Engineer: Which surface of the target, a Streptomyces anti-anti-sigma factor, does this nanobody cover?

Target: MTMYDAVTTGDDASREPEPKQRESGADDAPSPVSRERRDGTELLTLSGDLDLDVVEEIVPVLEAALAAQSGGLVIDLSGVTFADSSALNMLLRTHARTKLYLGGPLQPVVRRLFEITGIESVLNLHDSAAAALEAAGRARP

Starting nanobody: QLQLVESGGGLVQAGGSMRLSCAASRNIIYNIMGWHRQAPGKQRELVAKILSEYTSYADSVKGRFTISRDNTKNTVYLQMNSLKVEDTAVYYCAAISVFLPKRYWGQGTQVTVSS

Here is the predicted structure of the unmutated complex.
């Protein structure tokens, strides 16, 4: 359940947190983020609908990757099915902190969000996570 | 600053249909618009959202509910078909700016589905 930030009126709407956890039993629902290291580069793979609550789950994993990276970070966005301004803000803040390479292809709604906001002229978007990883590796001596 | 006013709720029999409307006080073209609902004693949950022509739905309503928007009227709709008793809730309109993480909520409209 997503809880929206209460910066505006309405209630709440913070959707609670839940201990995210652990419905893991019978469900096997995919995590919104996975992290691995390839060729000396940290890679985060994001999936699903990146709303405020999901971004809050991603941030700790992102912070761990930022602490471990030594030349850039790749984020694979190809599994992202919807996003909002909280996800865009996360990407912009990351861009300010490291060399960020984004892997597409972007699903149509995410591409539309990038177009509306103009963010694609700021971020380093590649056709795939593999292309982003190549770019990150090439930029290192 | 953006105000959202829901209307169209009420009592309906199971299997019936109802359309909710959400009138916005300003242009909504740069917002992700959505409907959420909260049943008594439950947490508020996302029902549907829309950006441009792209929509997303909670699994529990796919195939039965349709979200749409009319930007010339600054209005978002939720068409609810094949209603079930478990759809009973207060339905809230929501808007999220695509530029800033600001959210706006309406006051809600009650939908009651009787068996």
């Amino acid at each position: 359940m997503t809880m929206y930030d209460a910066v505006t009126t309405g209630d709440d709407a913070s959707r609670e947190p839940e201990p995210k956890q652990r419905e893991s039993g019978a469900d096997d629902a995919p995590s919104p983020v996975s992290r691995e290291r390839r060729d000396g580069t940290e890679l985060l793979t994001l999936s699903g609908d990146l709303d405020l609550d999901v971004v809050e789950e991603i941030v700790p994993v992102l912070e761990a990757a930022l602490a471990a990276q030594s030349g850039g970070l790749v984020i694979d966005l190809s599994g992202v099915t919807f996003a909002d301004s909280s996800a865009l803000n996360m990407l912009l803040r990351t861009h300010a902190r490291t060399k960020l390479y984004l892997g597409g292809p972007l699903q149509p709604v995410v591409r539309r969000l990038f177009e509306i906001t103009g963010i694609e002229s700021v971020l380093n978007l590649h056709d795939s996570a593999a292309a982003a990883l190549e770019a990150a590796g090439r930029a290192r001596p | 600053q953006l105000q959202l006013v829901e209307s169209g709720g009420g009592l309906v029999q199971a299997g019936g249909s109802m359309r909710l409307s959400c009138a916005a006080s300003r242009n909504i073209i740069y917002n992700i618009m959505g409907w959420h609902r909260q049943a008594p004693g439950k947490q508020r949950e996302l029902v549907a959202k829309i950006l441009s022509e792209y929509t997303s739905y909670a699994d529990s309503v796919k195939g039965r509910f349709t979200i749409s928007r009319d930007n010339t009227k600054n209005t978002v709709y939720l068409q609810m078909n094949s209603l079930k008793v478990e759809d009973t809730a207060v339905y809230y309109c929501a808007a999220i700016s695509v530029f800033l993480p600001k959210r706006y909520w309406g006051q809600g409209t009650q939908v009651t589905v009787s068996s």

Analyst: Mainly a helical face bearing Val109, Arg112, Leu113, Ile116 and Thr117, and a neighboring patch with Asp49, Phe82, Asp84 and Ser85. Numbering runs sequentially along each chain, without an antibody scheme. The structures are models, and every effect on binding is an estimate untested by experiment. Each candidate makes one replacement in the parent, the best design so far.

Engineer: The binder's Leu51, in CDR2, rests against the target's Val109 and Leu113. Does L51F make a better or a worse binder?

Analyst: A far worse one, by prediction. No reliable pose emerges, so its contacts are unknown. The ring may be too bulky for the space leucine fills.

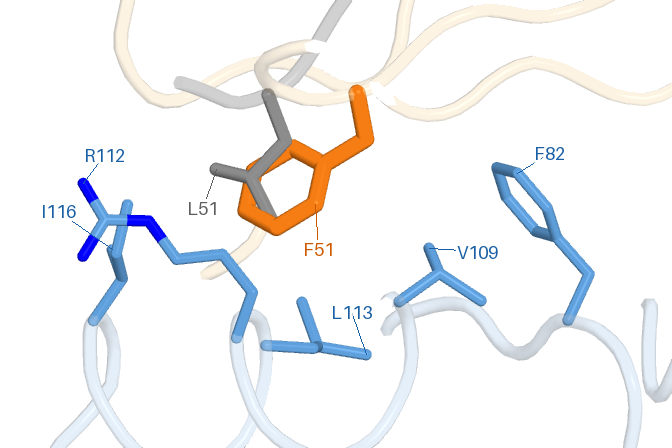
L51F near target Val109 and Leu113, with the old side chain gray, the new one orange and target residues blue. Dashes in these pictures mark polar contacts in a single prediction; the description keeps to bonds found in a majority of the models.

Engineer: Ile96, in CDR3, touches the target's Tyr4. Does I96V strengthen the hold?

Analyst: No, predicted binding gets weaker, and the binder's placement is uncertain. Valine is one carbon smaller, which may loosen the packing.

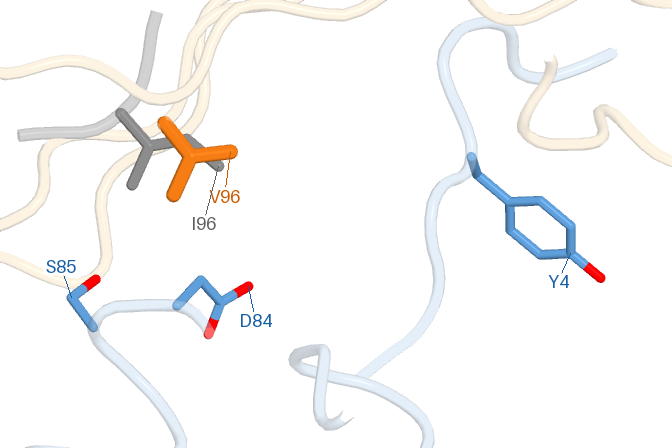
I96V near target Tyr4, Asp84 and Ser85.

Engineer: At that same contact with Tyr4, does I96T hold on more tightly?

Analyst: Seemingly not; its modeled grip loosens, with no dependable pose. Threonine is also smaller, and polar besides, so both replacements suggest that isoleucine's nonpolar bulk matters.

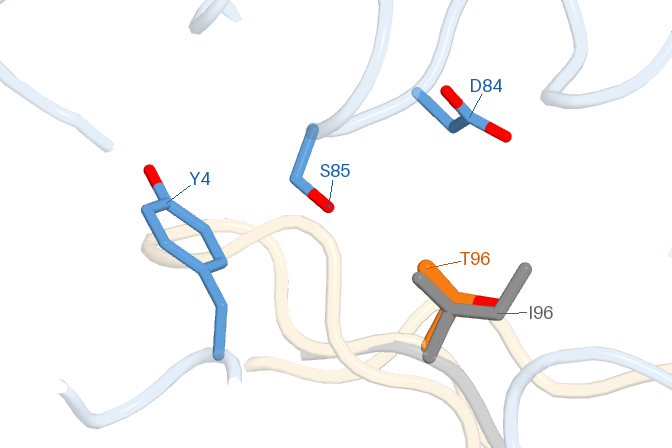
I96T near target Tyr4, Asp84 and Ser85.

Engineer: Ile32, in CDR1, lies against the target's Phe82 and Asp84. After I32H, does binding go down?

Analyst: Yes, it is predicted to go down. The new arrangement is unclear, but a flat, polar ring probably fits against Phe82 less well than isoleucine.

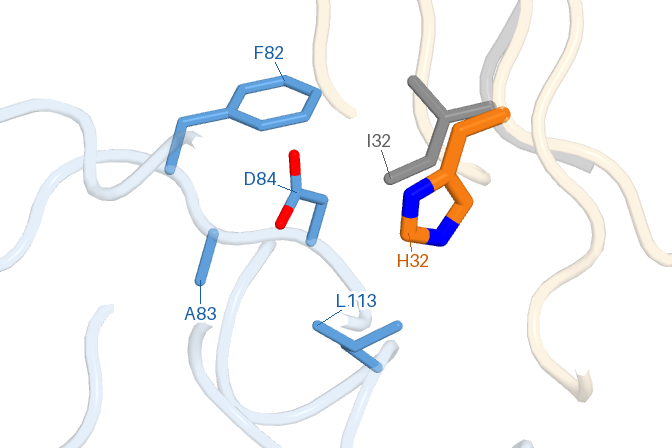
I32H laid onto the parent's pose, near target Phe82 and Asp84.

Engineer: Ser56, in CDR2, also touches the target's Phe82. With S56L as the only difference, would binding remain the same?

Analyst: No, it is expected to increase, and this candidate becomes the parent. Leu56 contacts both Phe82 and Asp49 of the target. The pose shifts, and the binder's Pro101 meets the target's Ser86. Leucine's particular length and shape probably fill the space beside the aromatic ring.

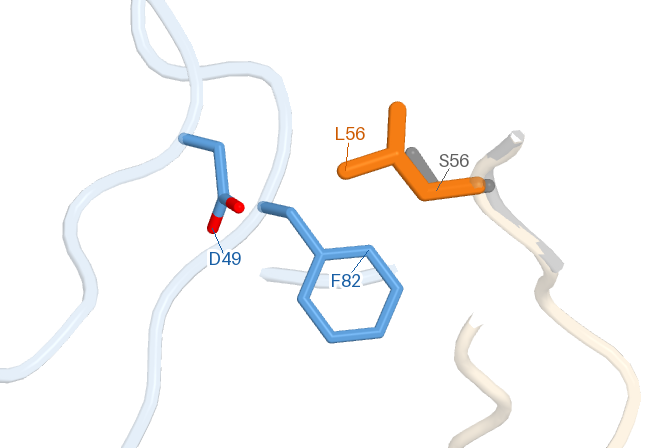
S56L near target Asp49 and Phe82, with the old binder laid onto the new pose.

Engineer: Tyr30, in CDR1, leans on the target's Ile116. What's the binding outcome of Y30F?

Analyst: A predicted reduction, so tyrosine stays. Phe30 still touches Ile116, and the contacts don't explain why losing the hydroxyl matters.

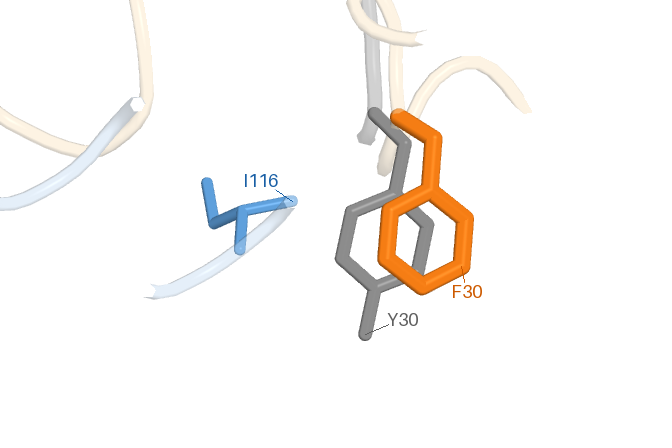
Y30F beside target Ile116.

Engineer: The parent's Leu56 sits against the target's Asp49 and Phe82. Is the binder better or worse with L56V?

Analyst: Far worse in the predictions, and it cannot be placed reliably. Valine is nonpolar too, but it is shorter and branches nearer the backbone, so it may lack the reach.

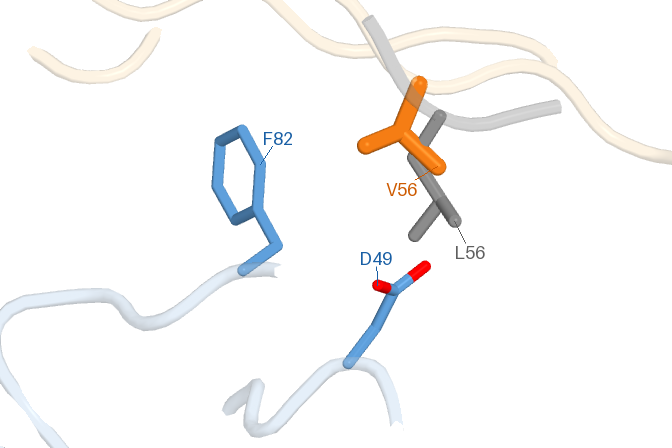
L56V near target Asp49 and Phe82.

Engineer: Ser52, in CDR2, forms a hydrogen bond with the target's Arg112. Does S52D strengthen the hold?

Analyst: Yes, it strengthens modeled binding and joins S56L in the parent. Asp52 makes a salt bridge with Arg112, and the pose adjusts, bringing the binder's Phe99 against the target's Ile116. Pairing opposite charges is the likely benefit, perhaps helped by that added packing.

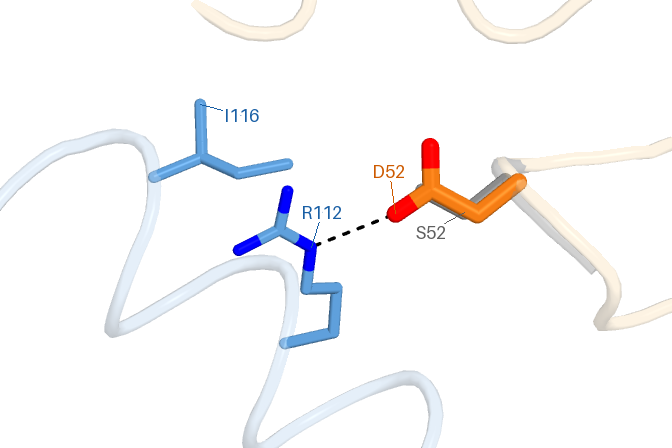
S52D with target Arg112 and Ile116.

Engineer: L56D replaces the leucine beside the target's Asp49 and Phe82. Does that candidate hold on more tightly?

Analyst: Seemingly not; its computed grip loosens sharply, leaving no trustworthy pose. A carboxylate here would probably repel Asp49 and give Phe82 little nonpolar surface.

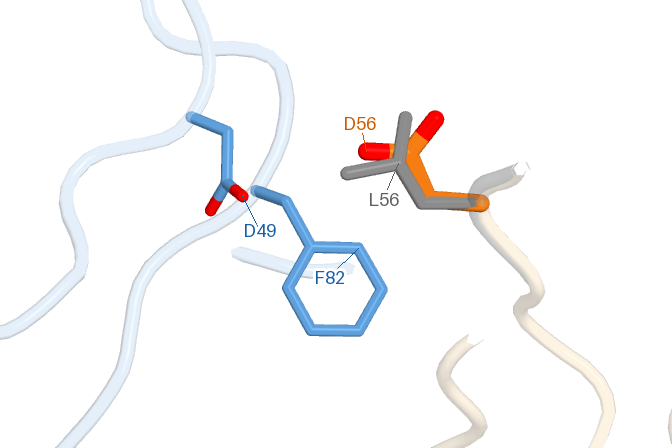
L56D laid onto the parent's pose, near target Asp49 and Phe82.

Engineer: L56F puts an aromatic ring beside those same target residues. Does binding go down?

Analyst: Yes, predicted binding falls steeply, and the geometry is unresolved. Aromatic rings can stack, but this one may be too broad and rigid to fit beside Phe82.

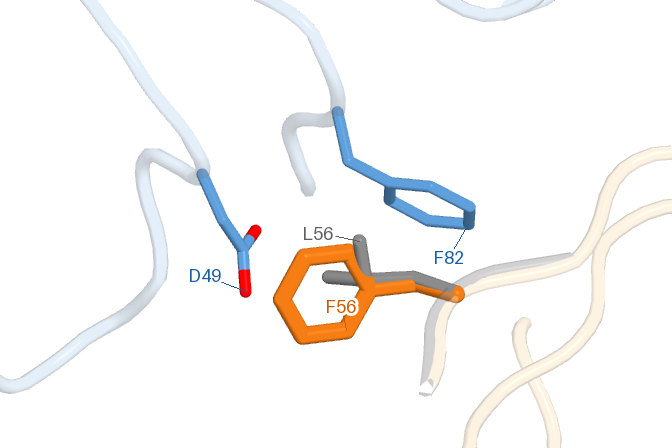
L56F laid onto the parent's pose, near target Asp49 and Phe82.

Engineer: Val98, in CDR3, nestles against the target's Leu113 and Thr117. With V98S alone, would binding remain the same?

Analyst: No, a large decrease is expected. The model settles on no convincing pose. Small, polar serine likely gives up nonpolar contact with the helix.

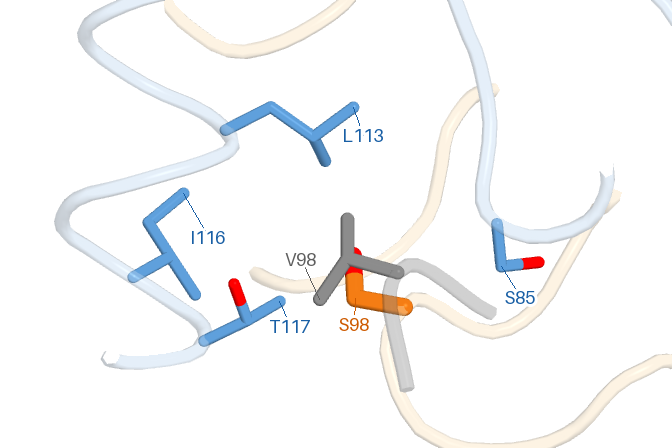
V98S laid onto the parent's pose, near target Leu113 and Thr117.

Engineer: Leu100, in CDR3, makes a backbone hydrogen bond to the target's Ser85. What's the outcome of L100V?

Analyst: A predicted improvement, carried forward with S56L and S52D. Val100 keeps the hydrogen bond while the pose shifts. The contacts don't account for the gain, though valine's branching might steady the loop.

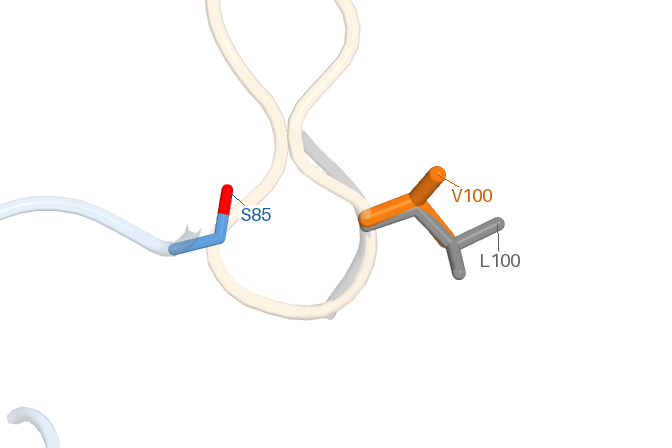
L100V beside target Ser85.

Engineer: Leu56 in this parent still touches the target's Asp49 and Phe82. Does L56R make a better or a worse binder?

Analyst: A far worse one, as computed. Arg56 keeps both contacts, adding a salt bridge to Asp49 and a hydrogen bond to the target's Thr81. However, the binder shifts, and its Phe99 loses the target's Ile116. The new polar bonds may not repay that loss and the cost of drawing charges out of water.

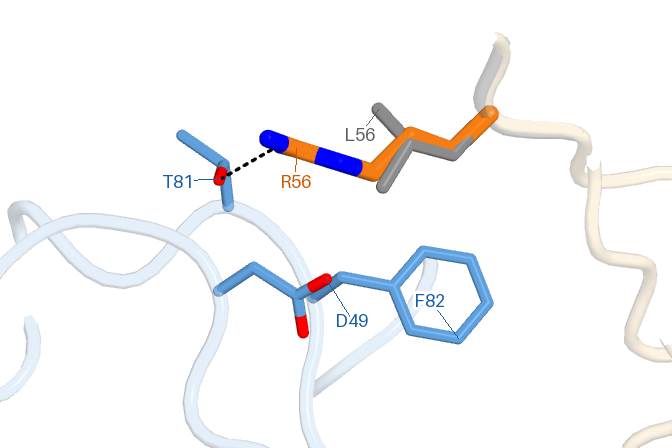
L56R near target Asp49, Thr81 and Phe82, with the old binder laid onto the new pose.

Engineer: L56S restores serine where leucine meets Asp49 and Phe82. Does it strengthen this parent's hold?

Analyst: No, predicted binding gets much weaker, with no clear placement. Leucine's packing apparently still matters when the binder has Asp52 and Val100.

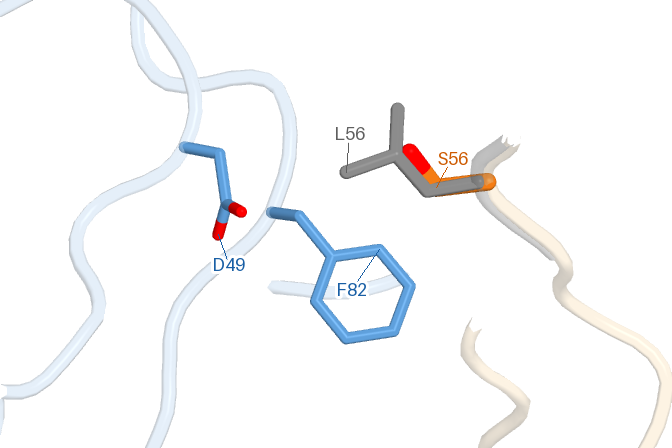
L56S laid onto the parent's pose, near target Asp49 and Phe82.

Engineer: Phe99, in CDR3, covers the target's Ile116 and Thr117. Does the F99S candidate hold on more tightly?

Analyst: Seemingly not; its modeled grip loosens greatly, and its position is in doubt. Serine probably cannot cover the helix as the large nonpolar ring does.

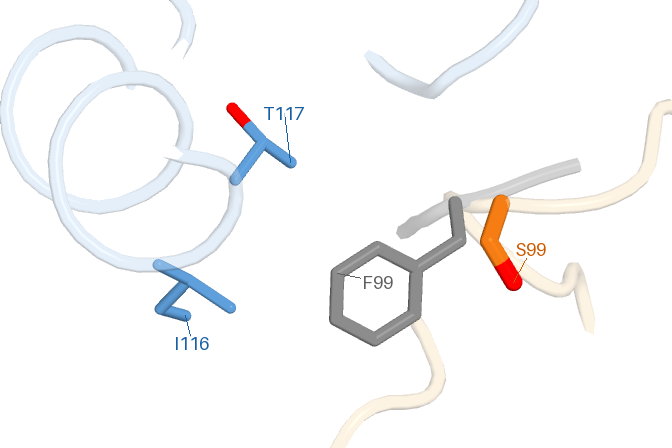
F99S laid onto the parent's pose, near target Ile116 and Thr117.

Engineer: Which design ranks best overall?

Analyst: The one carrying S52D, S56L and L100V. It is predicted to bind far better than the start, with a confidently modeled interface.

Its sequence: QLQLVESGGGLVQAGGSMRLSCAASRNIIYNIMGWHRQAPGKQRELVAKILDEYTLYADSVKGRFTISRDNTKNTVYLQMNSLKVEDTAVYYCAAISVFVPKRYWGQGTQVTVSS

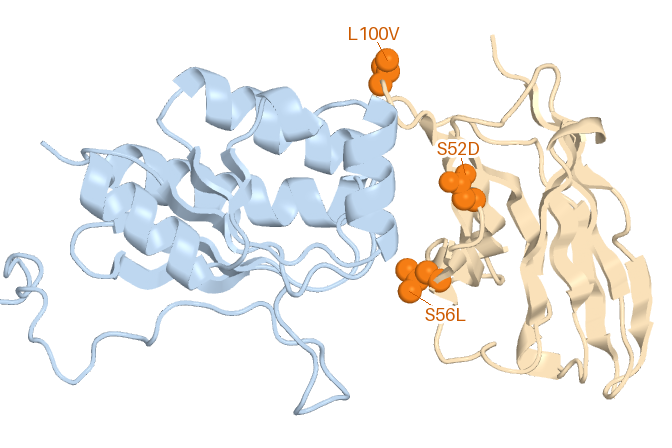
The whole final complex, with the target pale blue, the binder pale orange and the side chains from S52D, S56L and L100V as orange spheres.

Engineer: What does this target want from a binder?

Analyst: The predictions favor closely fitted nonpolar side chains, supported by complementary charges. Around the target's Phe82, that means isoleucine at binder position 32 and leucine at 56. Along the helix from Val109 to Thr117, it means the binder's Leu51, Val98 and Phe99, with tyrosine at 30 and aspartate at 52 facing the target's Arg112.

In CDR3, the backbone at 97 and 100 hydrogen-bonds to the target's Ser85, with valine preferred to leucine at 100. Isoleucine is favored at 96, though that comparison comes from the starting design; in the final model it touches the target's Leu52 and Asp84 instead of Tyr4. The binder's Lys49 pairs with the target's Asp49, and the binder's Tyr54 lies on the helix, but no candidate tests either.

The predictions argue against phenylalanine at 51 or 30, histidine at 32, valine or threonine at 96, and serine at 98 or 99. At 56, smaller, aromatic and charged side chains all trail leucine, even one that adds a salt bridge.